User: What chemical problem does this site on the plasmid stabilization protein from Opitutae pose for a nanobody?

The target sequence: MPVELRLSKRFLKSLQKLSDEEHARVEDALIRLQKIWGAPHQHTGLSIRRLHSGYFECRAGLDLRIVYRISLDGLEIVLAGNHDDVRRLLRNE

The starting nanobody: QVQLQESGGGLVQAGGSLRLSCAVSGITVSAAIMYWYRQAPGKQRELVAIIFRRGSVMYADSAKGRFTISRDNTKNTVYLQMDNLKPEDTAVYYCNADRNGRDYWGQGTQVTVSS

This is the structural model for those sequences.
């Protein structure tokens, strides 16, 4: 069963703040997340890190991260941003 | 000046199809993330479909399997093909572009699906 990516309103808003180069990195990271779905015990090749509050993060570039949550029917993509953006998200949870 | 003009909306019976067009000037569609949103009366605006600069597409759950986003770089136009339309698809549909941190919207086109 193919994994579904749900794009949250927060994620869509965060895309609007990114450069064109960063958009390309986000696109690549989302494709990779879909490809490795189905092997949750093996989060290889994406520098996946568990955050508090039920979030996960993967790298989209040197200074760019994707934050997501696992749900019953797929992945909810919550944010694309830098370290400070992720810290801000977690502080508000 | 960046302008987005939607067209192709109208009244259609349930089960029917429509193709929306978003004609873009002032920016190149392949250089932007292009979106279709919709807003039904009394509801919040919601994403329908997205096409990224490199052509990857993603859909809202309500659109998967029925709607197709595409673009024609020669005509600088983005499309939304809508098949198997349902009354709950009734909404104003908006084209939106994200380029260099700038956010551009069309005026919207009304889609009405009768039972």
């Amino acid at each position: 069963m193919p994994v579904e990516l749900r794009l949250s309103k927060r994620f869509l808003k965060s895309l609007q703040k990114l450069s064109d180069e960063e958009h390309a990195r986000v696109e690549d990271a989302l494709i990779r997340l879909q490809k490795i779905w189905g092997a949750p015990h093996q989060h290889t090749g994406l520098s996946i890190r568990r955050l508090h509050s039920g979030y996960f993060e993967c790298r989209a570039g040197l200074d760019l991260r994707i934050v997501y949550r696992i749900s019953l029917d797929g992945l909810e993509i919550v944010l694309a941003g830098n370290h400070d953006d992720v810290r801000r998200l977690l502080r508000n949870e | 000046q960046v302008q987005l003009q939607e067209s192709g909306g109208g009244l259609v019976q349930a089960g029917g199809s429509l193709r929306l067009s978003c004609a873009v000037s002032g920016i190149t569609v392949s250089a932007a993330i292009m979106y279709w949103y919709r807003q039904a009366p009394g509801k919040q605006r919601e994403l329908v479909a997205i096409i990224f600069r490199r052509g990857s597409v993603m859909y809202a759950d309500s659109a998967k399997g029925r709607f197709t986003i595409s673009r024609d770089n020669t005509k600088n136009t983005v499309y939304l093909q809508m098949d198997n339309l349902k009354p709950e698809d009734t909404a104003v549909y908006y084209c939106n572009a994200d380029r260099n941190g700038r956010d551009y919207w069309g005026q919207g086109t009304q889609v009405t699906v009768s039972s």

Expert: The site mixes acidic side chains on helices with hydrophobic ones on helices and strands. A binder has to cover the greasy surface while giving polar partners to any carboxylates it shields from water. Every structure and binding outcome here comes from a predictive model, not from measurement.

At the start, the nanobody's CDR2 lies against target Glu27 and reaches target Asp20, Asp28, Leu5, Leu7 and Leu30, while CDR3 meets target Gln16 and Asp20. Numbering is sequential along each chain, not by an antibody scheme. Each design is compared with the reference, the best one so far.

User: What does R54G do in CDR2?

Expert: It ranks worse than the starting design. The binder's Arg54 forms a salt bridge with target Asp28, rests against Glu27 and hydrogen-bonds to it through the backbone. With glycine, no reliable binding arrangement emerges. Losing both the charge and the packing is a plausible cause.

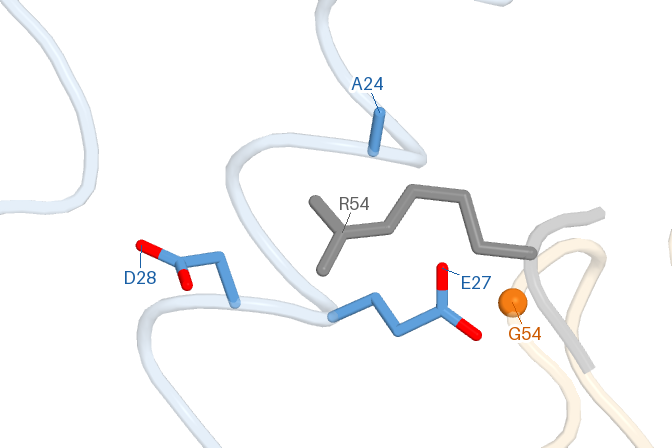
R54G beside target Ala24, Glu27 and Asp28, with the old side chain in gray, the new in orange and target residues in blue. These views use one predicted model apiece and draw its polar contacts as dashes; the text counts only contacts that most of the models share.

User: And G55E, next along the loop?

Expert: This design is predicted to bind more weakly. The binder's Gly55 only grazes target Glu27, and the glutamate variant cannot be placed with confidence. An added negative charge may be unwelcome near an acidic helix.

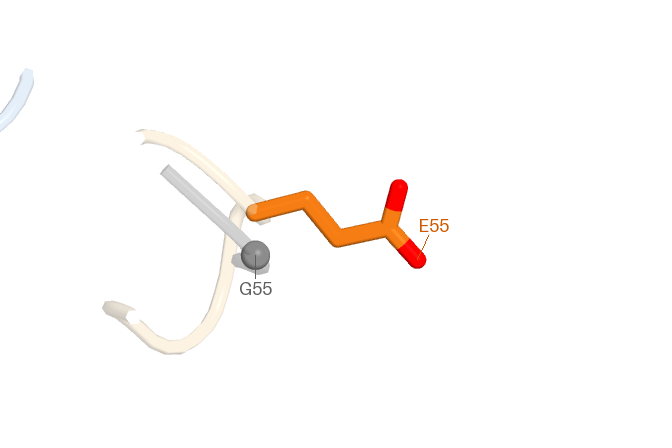
G55E, with no target residue near enough to be drawn.

User: How does R54P fare?

Expert: It ranks worse, and its placement is uncertain. Proline cannot replace arginine's salt bridge to target Asp28. It also lacks a backbone NH and restricts the loop's shape, which could disturb the hydrogen bond to target Glu27.

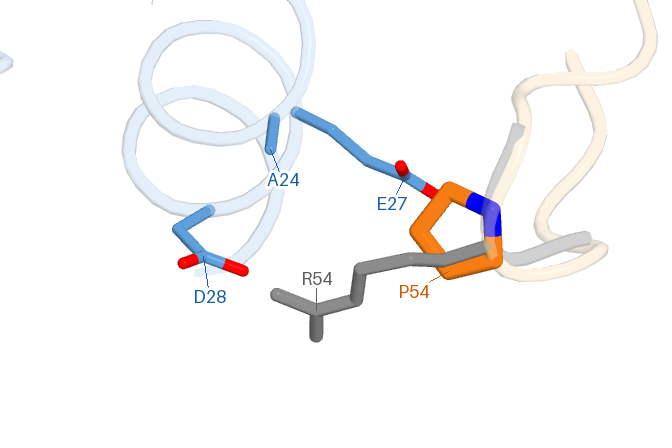
R54P laid onto the reference pose, with target Ala24, Glu27 and Asp28.

User: What about R54L?

Expert: The edit is expected to reduce affinity, and it yields no dependable complex. Leucine offers bulk and an ordinary backbone, but no charge for target Asp28. Together with glycine and proline, it suggests that arginine's long, positive side chain matters here.

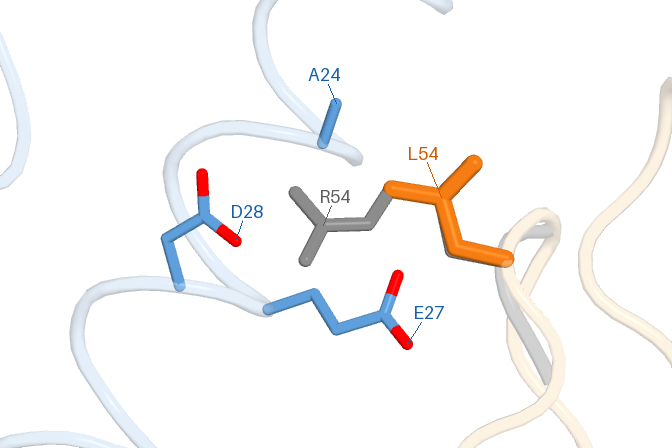
R54L superposed on the reference pose, near target Ala24, Glu27 and Asp28.

User: What happens with F52L, also in CDR2?

Expert: Weaker binding is predicted. The binder's Phe52 lies against target Glu27, whereas the leucine variant finds no clear position. Leucine is hydrophobic too, so its shorter reach or branched shape may be the difficulty.

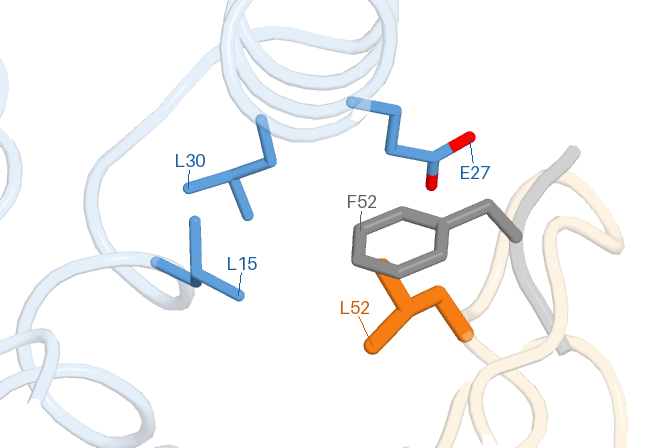
F52L with target Leu15, Glu27 and Leu30.

User: And R53Y?

Expert: It ranks worse. The binder's Arg53 rests on target Asp20, pairs with its charge and hydrogen-bonds to its backbone. The tyrosine design has no trustworthy pose to inspect, but a neutral ring cannot keep that salt bridge, which may explain the result.

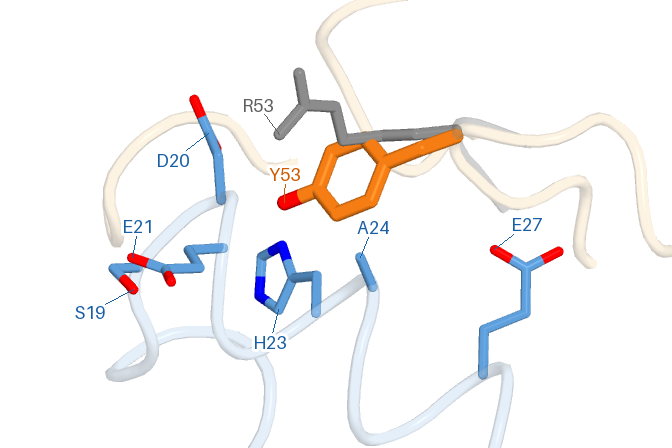
R53Y laid onto the reference pose, with target residues including Asp20, Glu21, His23 and Glu27.

User: What does F52H give?

Expert: It is expected to reduce affinity, and how it would sit is unresolved. Histidine keeps a ring where phenylalanine meets target Glu27, but a smaller, more polar one. That probably suits the nearby target leucines poorly.

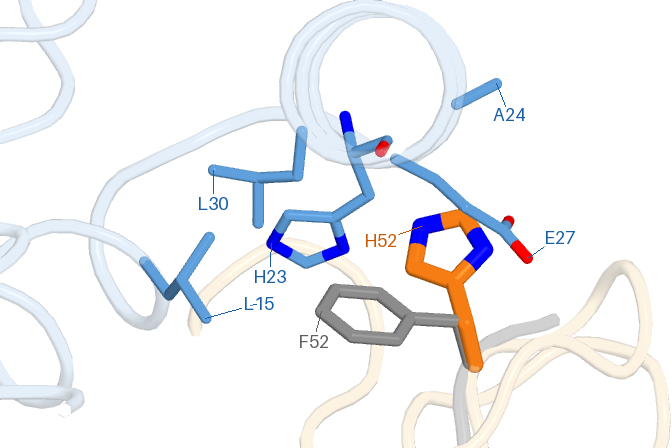
F52H overlaid on the reference pose, with target Leu15, His23, Ala24, Glu27 and Leu30.

User: What about N100D in CDR3?

Expert: This ranks worse, so the starting design remains the reference. The backbone of the binder's Asn100 hydrogen-bonds to target Asp20, while aspartate gives no convincing complex. Since the two side chains are nearly the same shape, repulsion from Asp20 is a reasonable inference.

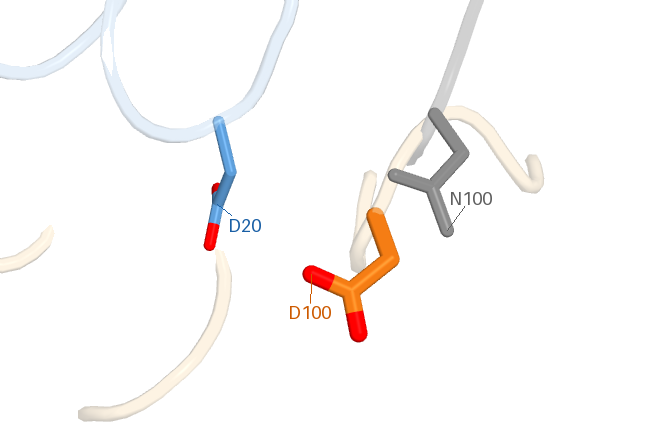
N100D beside target Asp20.

User: How does I50L in CDR2 compare?

Expert: It ranks better and becomes the reference. The binder's Ile50 hardly reaches target Leu7, but leucine packs against that strand residue. Binder Phe52 also gains contact with target Leu15, Val26 and Leu30. In exchange, binder Arg53 stops packing against target Asp20, and binder Asp103 loses its hydrogen bond to target Gln16. Moving the branch one carbon outward seems to let the hydrophobic surfaces fit more closely.

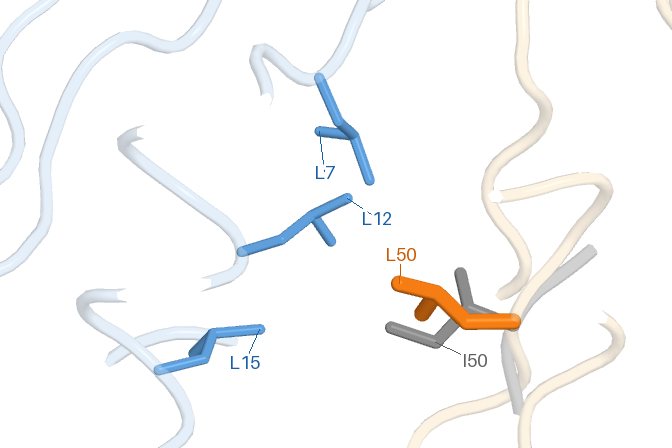
I50L with target Leu7, Leu12 and Leu15.

User: With Leu50 carried forward, what does F52Y do?

Expert: It is predicted to bind far more weakly. The binder's Phe52 now sits among target Leu15, Val26, Glu27 and Leu30, and tyrosine leaves the complex ill-defined. Its hydroxyl may crowd this largely nonpolar spot or be buried without a partner.

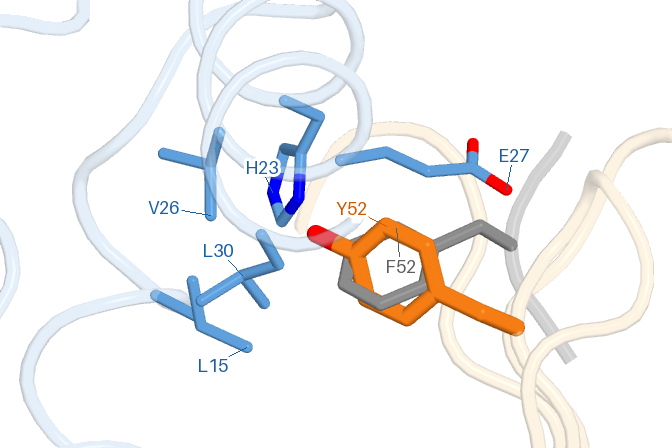
F52Y among target Leu15, His23, Val26, Glu27 and Leu30.

User: And G55P?

Expert: That design ranks far worse. In this reference, the backbone of binder Gly55 hydrogen-bonds to target Glu27. Proline gives no reliable placement. It cannot donate that bond, and its ring may also bend the loop enough to disturb the neighbouring contacts.

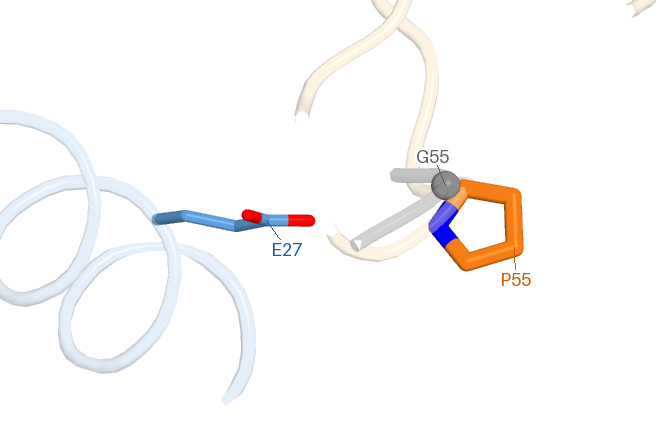
G55P laid onto the reference pose, beside target Glu27.

User: What is the outcome for S56E in CDR2?

Expert: A large reduction in affinity is expected. The binder's Ser56 lies against target Glu27 and hydrogen-bonds to it through both backbone and side chain. The variant's pose is uncertain, but replacing a hydroxyl with a carboxylate beside Glu27 probably sets up repulsion.

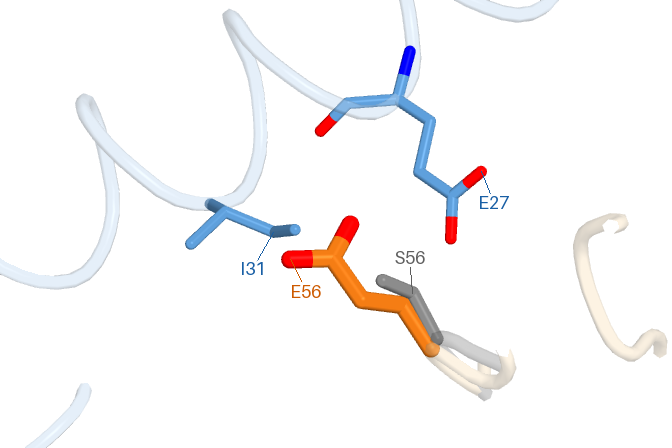
S56E superposed on the reference pose, with target Glu27 and Ile31.

User: How about G55Q?

Expert: It ranks about the same, and the reference keeps glycine. Glutamine only brushes target Glu27, without the backbone hydrogen bond. Binder Phe52, Met58 and Asp61 also lose packing against target Val26, Leu5 and Arg6, respectively. The contacts do not explain why this costs so little. Still, a side chain appears to be tolerated, which points to charge as glutamate's problem and backbone geometry as proline's.

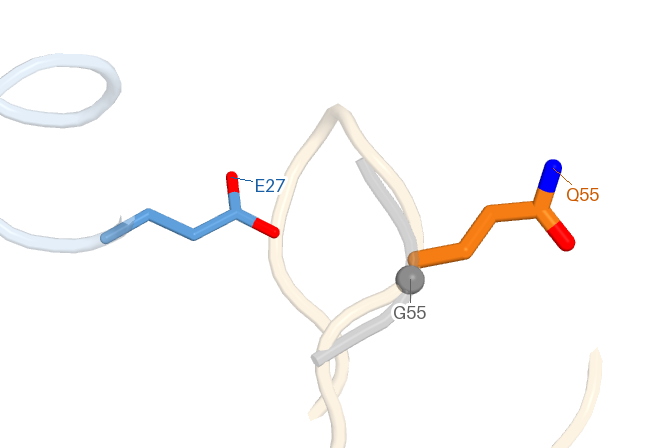
G55Q next to target Glu27.

User: What does F52M do?

Expert: It is predicted to bind far more tightly and becomes the reference. Methionine packs only against target Glu27, without phenylalanine's contacts to Leu15, Val26 and Leu30. Elsewhere, binder Tyr35 now meets target Leu12, binder Tyr37 hydrogen-bonds to target Gln16, and the backbone of binder Arg53 bonds to target Glu27. The binder gives up Arg53's bond to the backbone of target Asp20, a salt bridge from Arg54 to target Glu27, and Met58's contact with target Leu30.

The local contacts do not account for so large a gain. Perhaps a flexible, unbranched, nonpolar chain lets the whole nanobody settle in a way that rings and leucine do not, although the leucine and histidine designs both lack I50L.

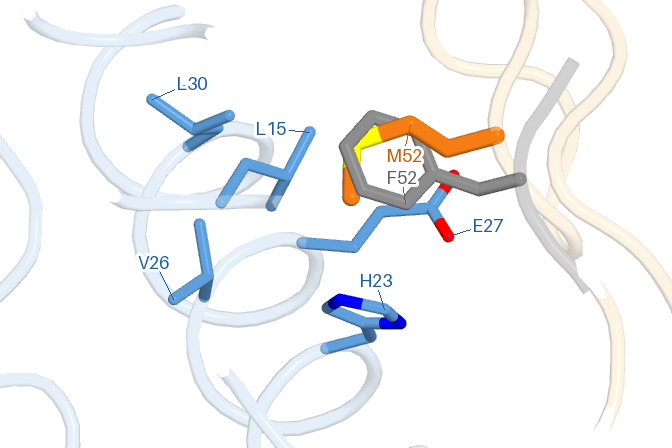
F52M with target Leu15, His23, Val26, Glu27 and Leu30.

User: On top of Leu50 and Met52, what about M58V in CDR2?

Expert: It ranks far worse. The binder's Met58 reaches target Leu5, Leu7, Phe11 and Ile77, while valine retains only the leucines. Binder Tyr35, Tyr37 and Leu47 lose their respective contacts with target Leu12, Gln16 and Leu7. New contacts with target Lys9, Asp20 and Glu4 do not appear to compensate. Valine is probably too short to fill this hydrophobic patch.

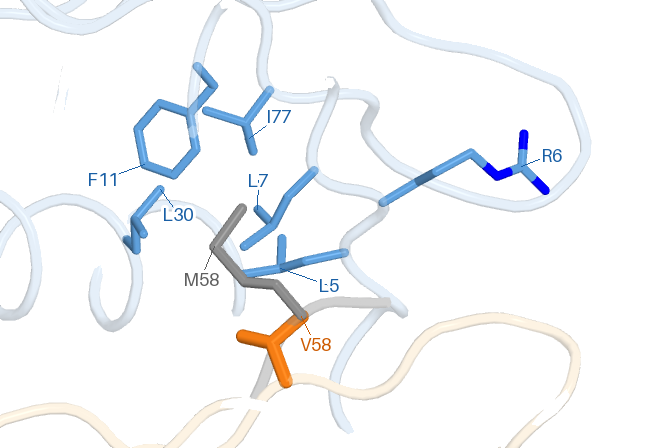
M58V with target Leu5, Arg6, Leu7, Phe11, Leu30 and Ile77.

User: And its neighbour, V57L?

Expert: Predicted binding is essentially unchanged, so valine stays. Either side chain only skims target Leu5, suggesting that the extra carbon has little to act on.

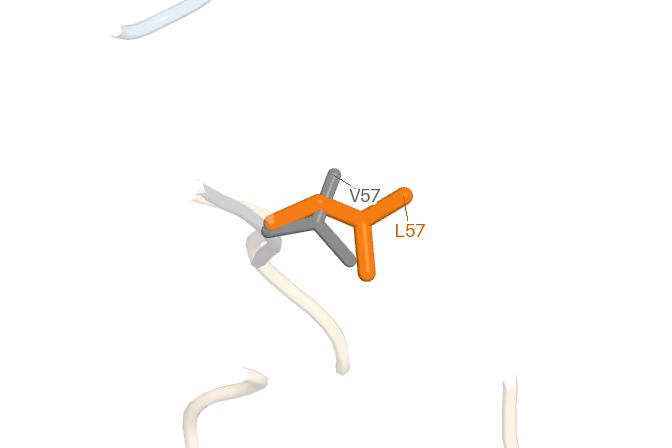
V57L, with no target residue close enough to show.

User: What does S56V give?

Expert: It is expected to enhance affinity and is carried forward. Valine gives up serine's side-chain hydrogen bond to target Glu27, keeps the backbone bond and the packing there, and adds contact with target Leu30 and Ile31. Covering those nonpolar helix residues appears to be worth more than the hydroxyl.

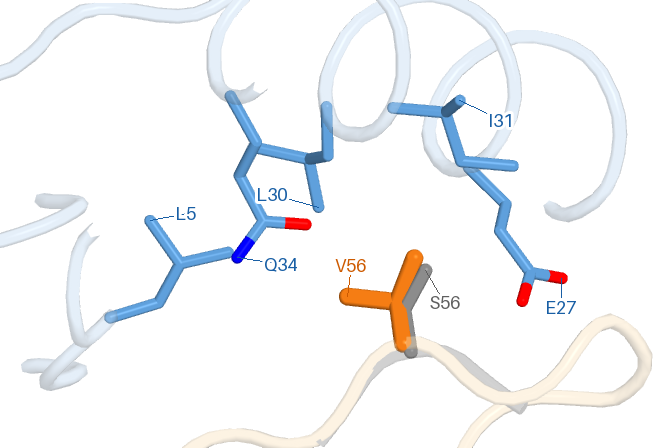
S56V with target Leu5, Glu27, Leu30, Ile31 and Gln34.

User: Which design is best overall?

Expert: The one combining I50L, F52M and S56V. It ranks far better than the start, and its interface is predicted with confidence.

Its sequence: QVQLQESGGGLVQAGGSLRLSCAVSGITVSAAIMYWYRQAPGKQRELVALIMRRGVVMYADSAKGRFTISRDNTKNTVYLQMDNLKPEDTAVYYCNADRNGRDYWGQGTQVTVSS

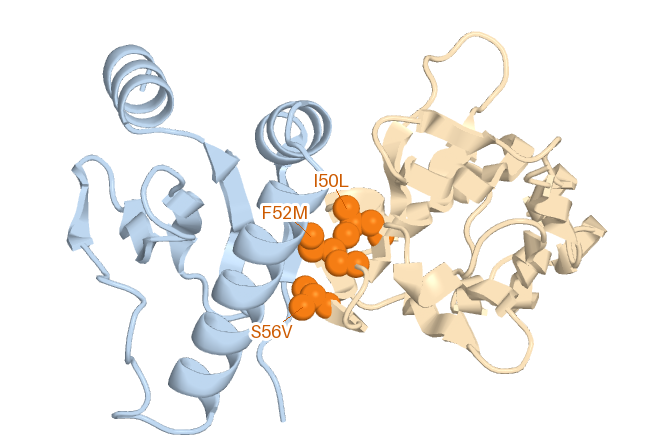
The whole final complex, with the target in pale blue, the binder in pale orange and side chains that differ from the start as orange spheres.

User: So what does this target want from a binder?

Expert: The predictions favor a CDR2 that holds target Glu27 with backbone hydrogen bonds from binder positions 53 to 56, flanked by well-fitted nonpolar side chains. On the binder, that means leucine at 50 against target Leu7, flexible methionine at 52, valine at 56 against target Leu30 and Ile31, and a long methionine at 58 reaching target Phe11 and Ile77. They also favor keeping binder Arg53 near target Asp20 and binder Arg54 paired with target Asp28. Binder Tyr35, Tyr37, Leu47 and Tyr59 extend the modelled interface, though no edit tests them.

The predictions disfavor new acidic residues at binder positions 55, 56 and 100, proline at 54 or 55, rings or leucine at 52, and shortening 58 to valine. Glutamine at 55 and leucine at 57 are tolerated without a predicted benefit.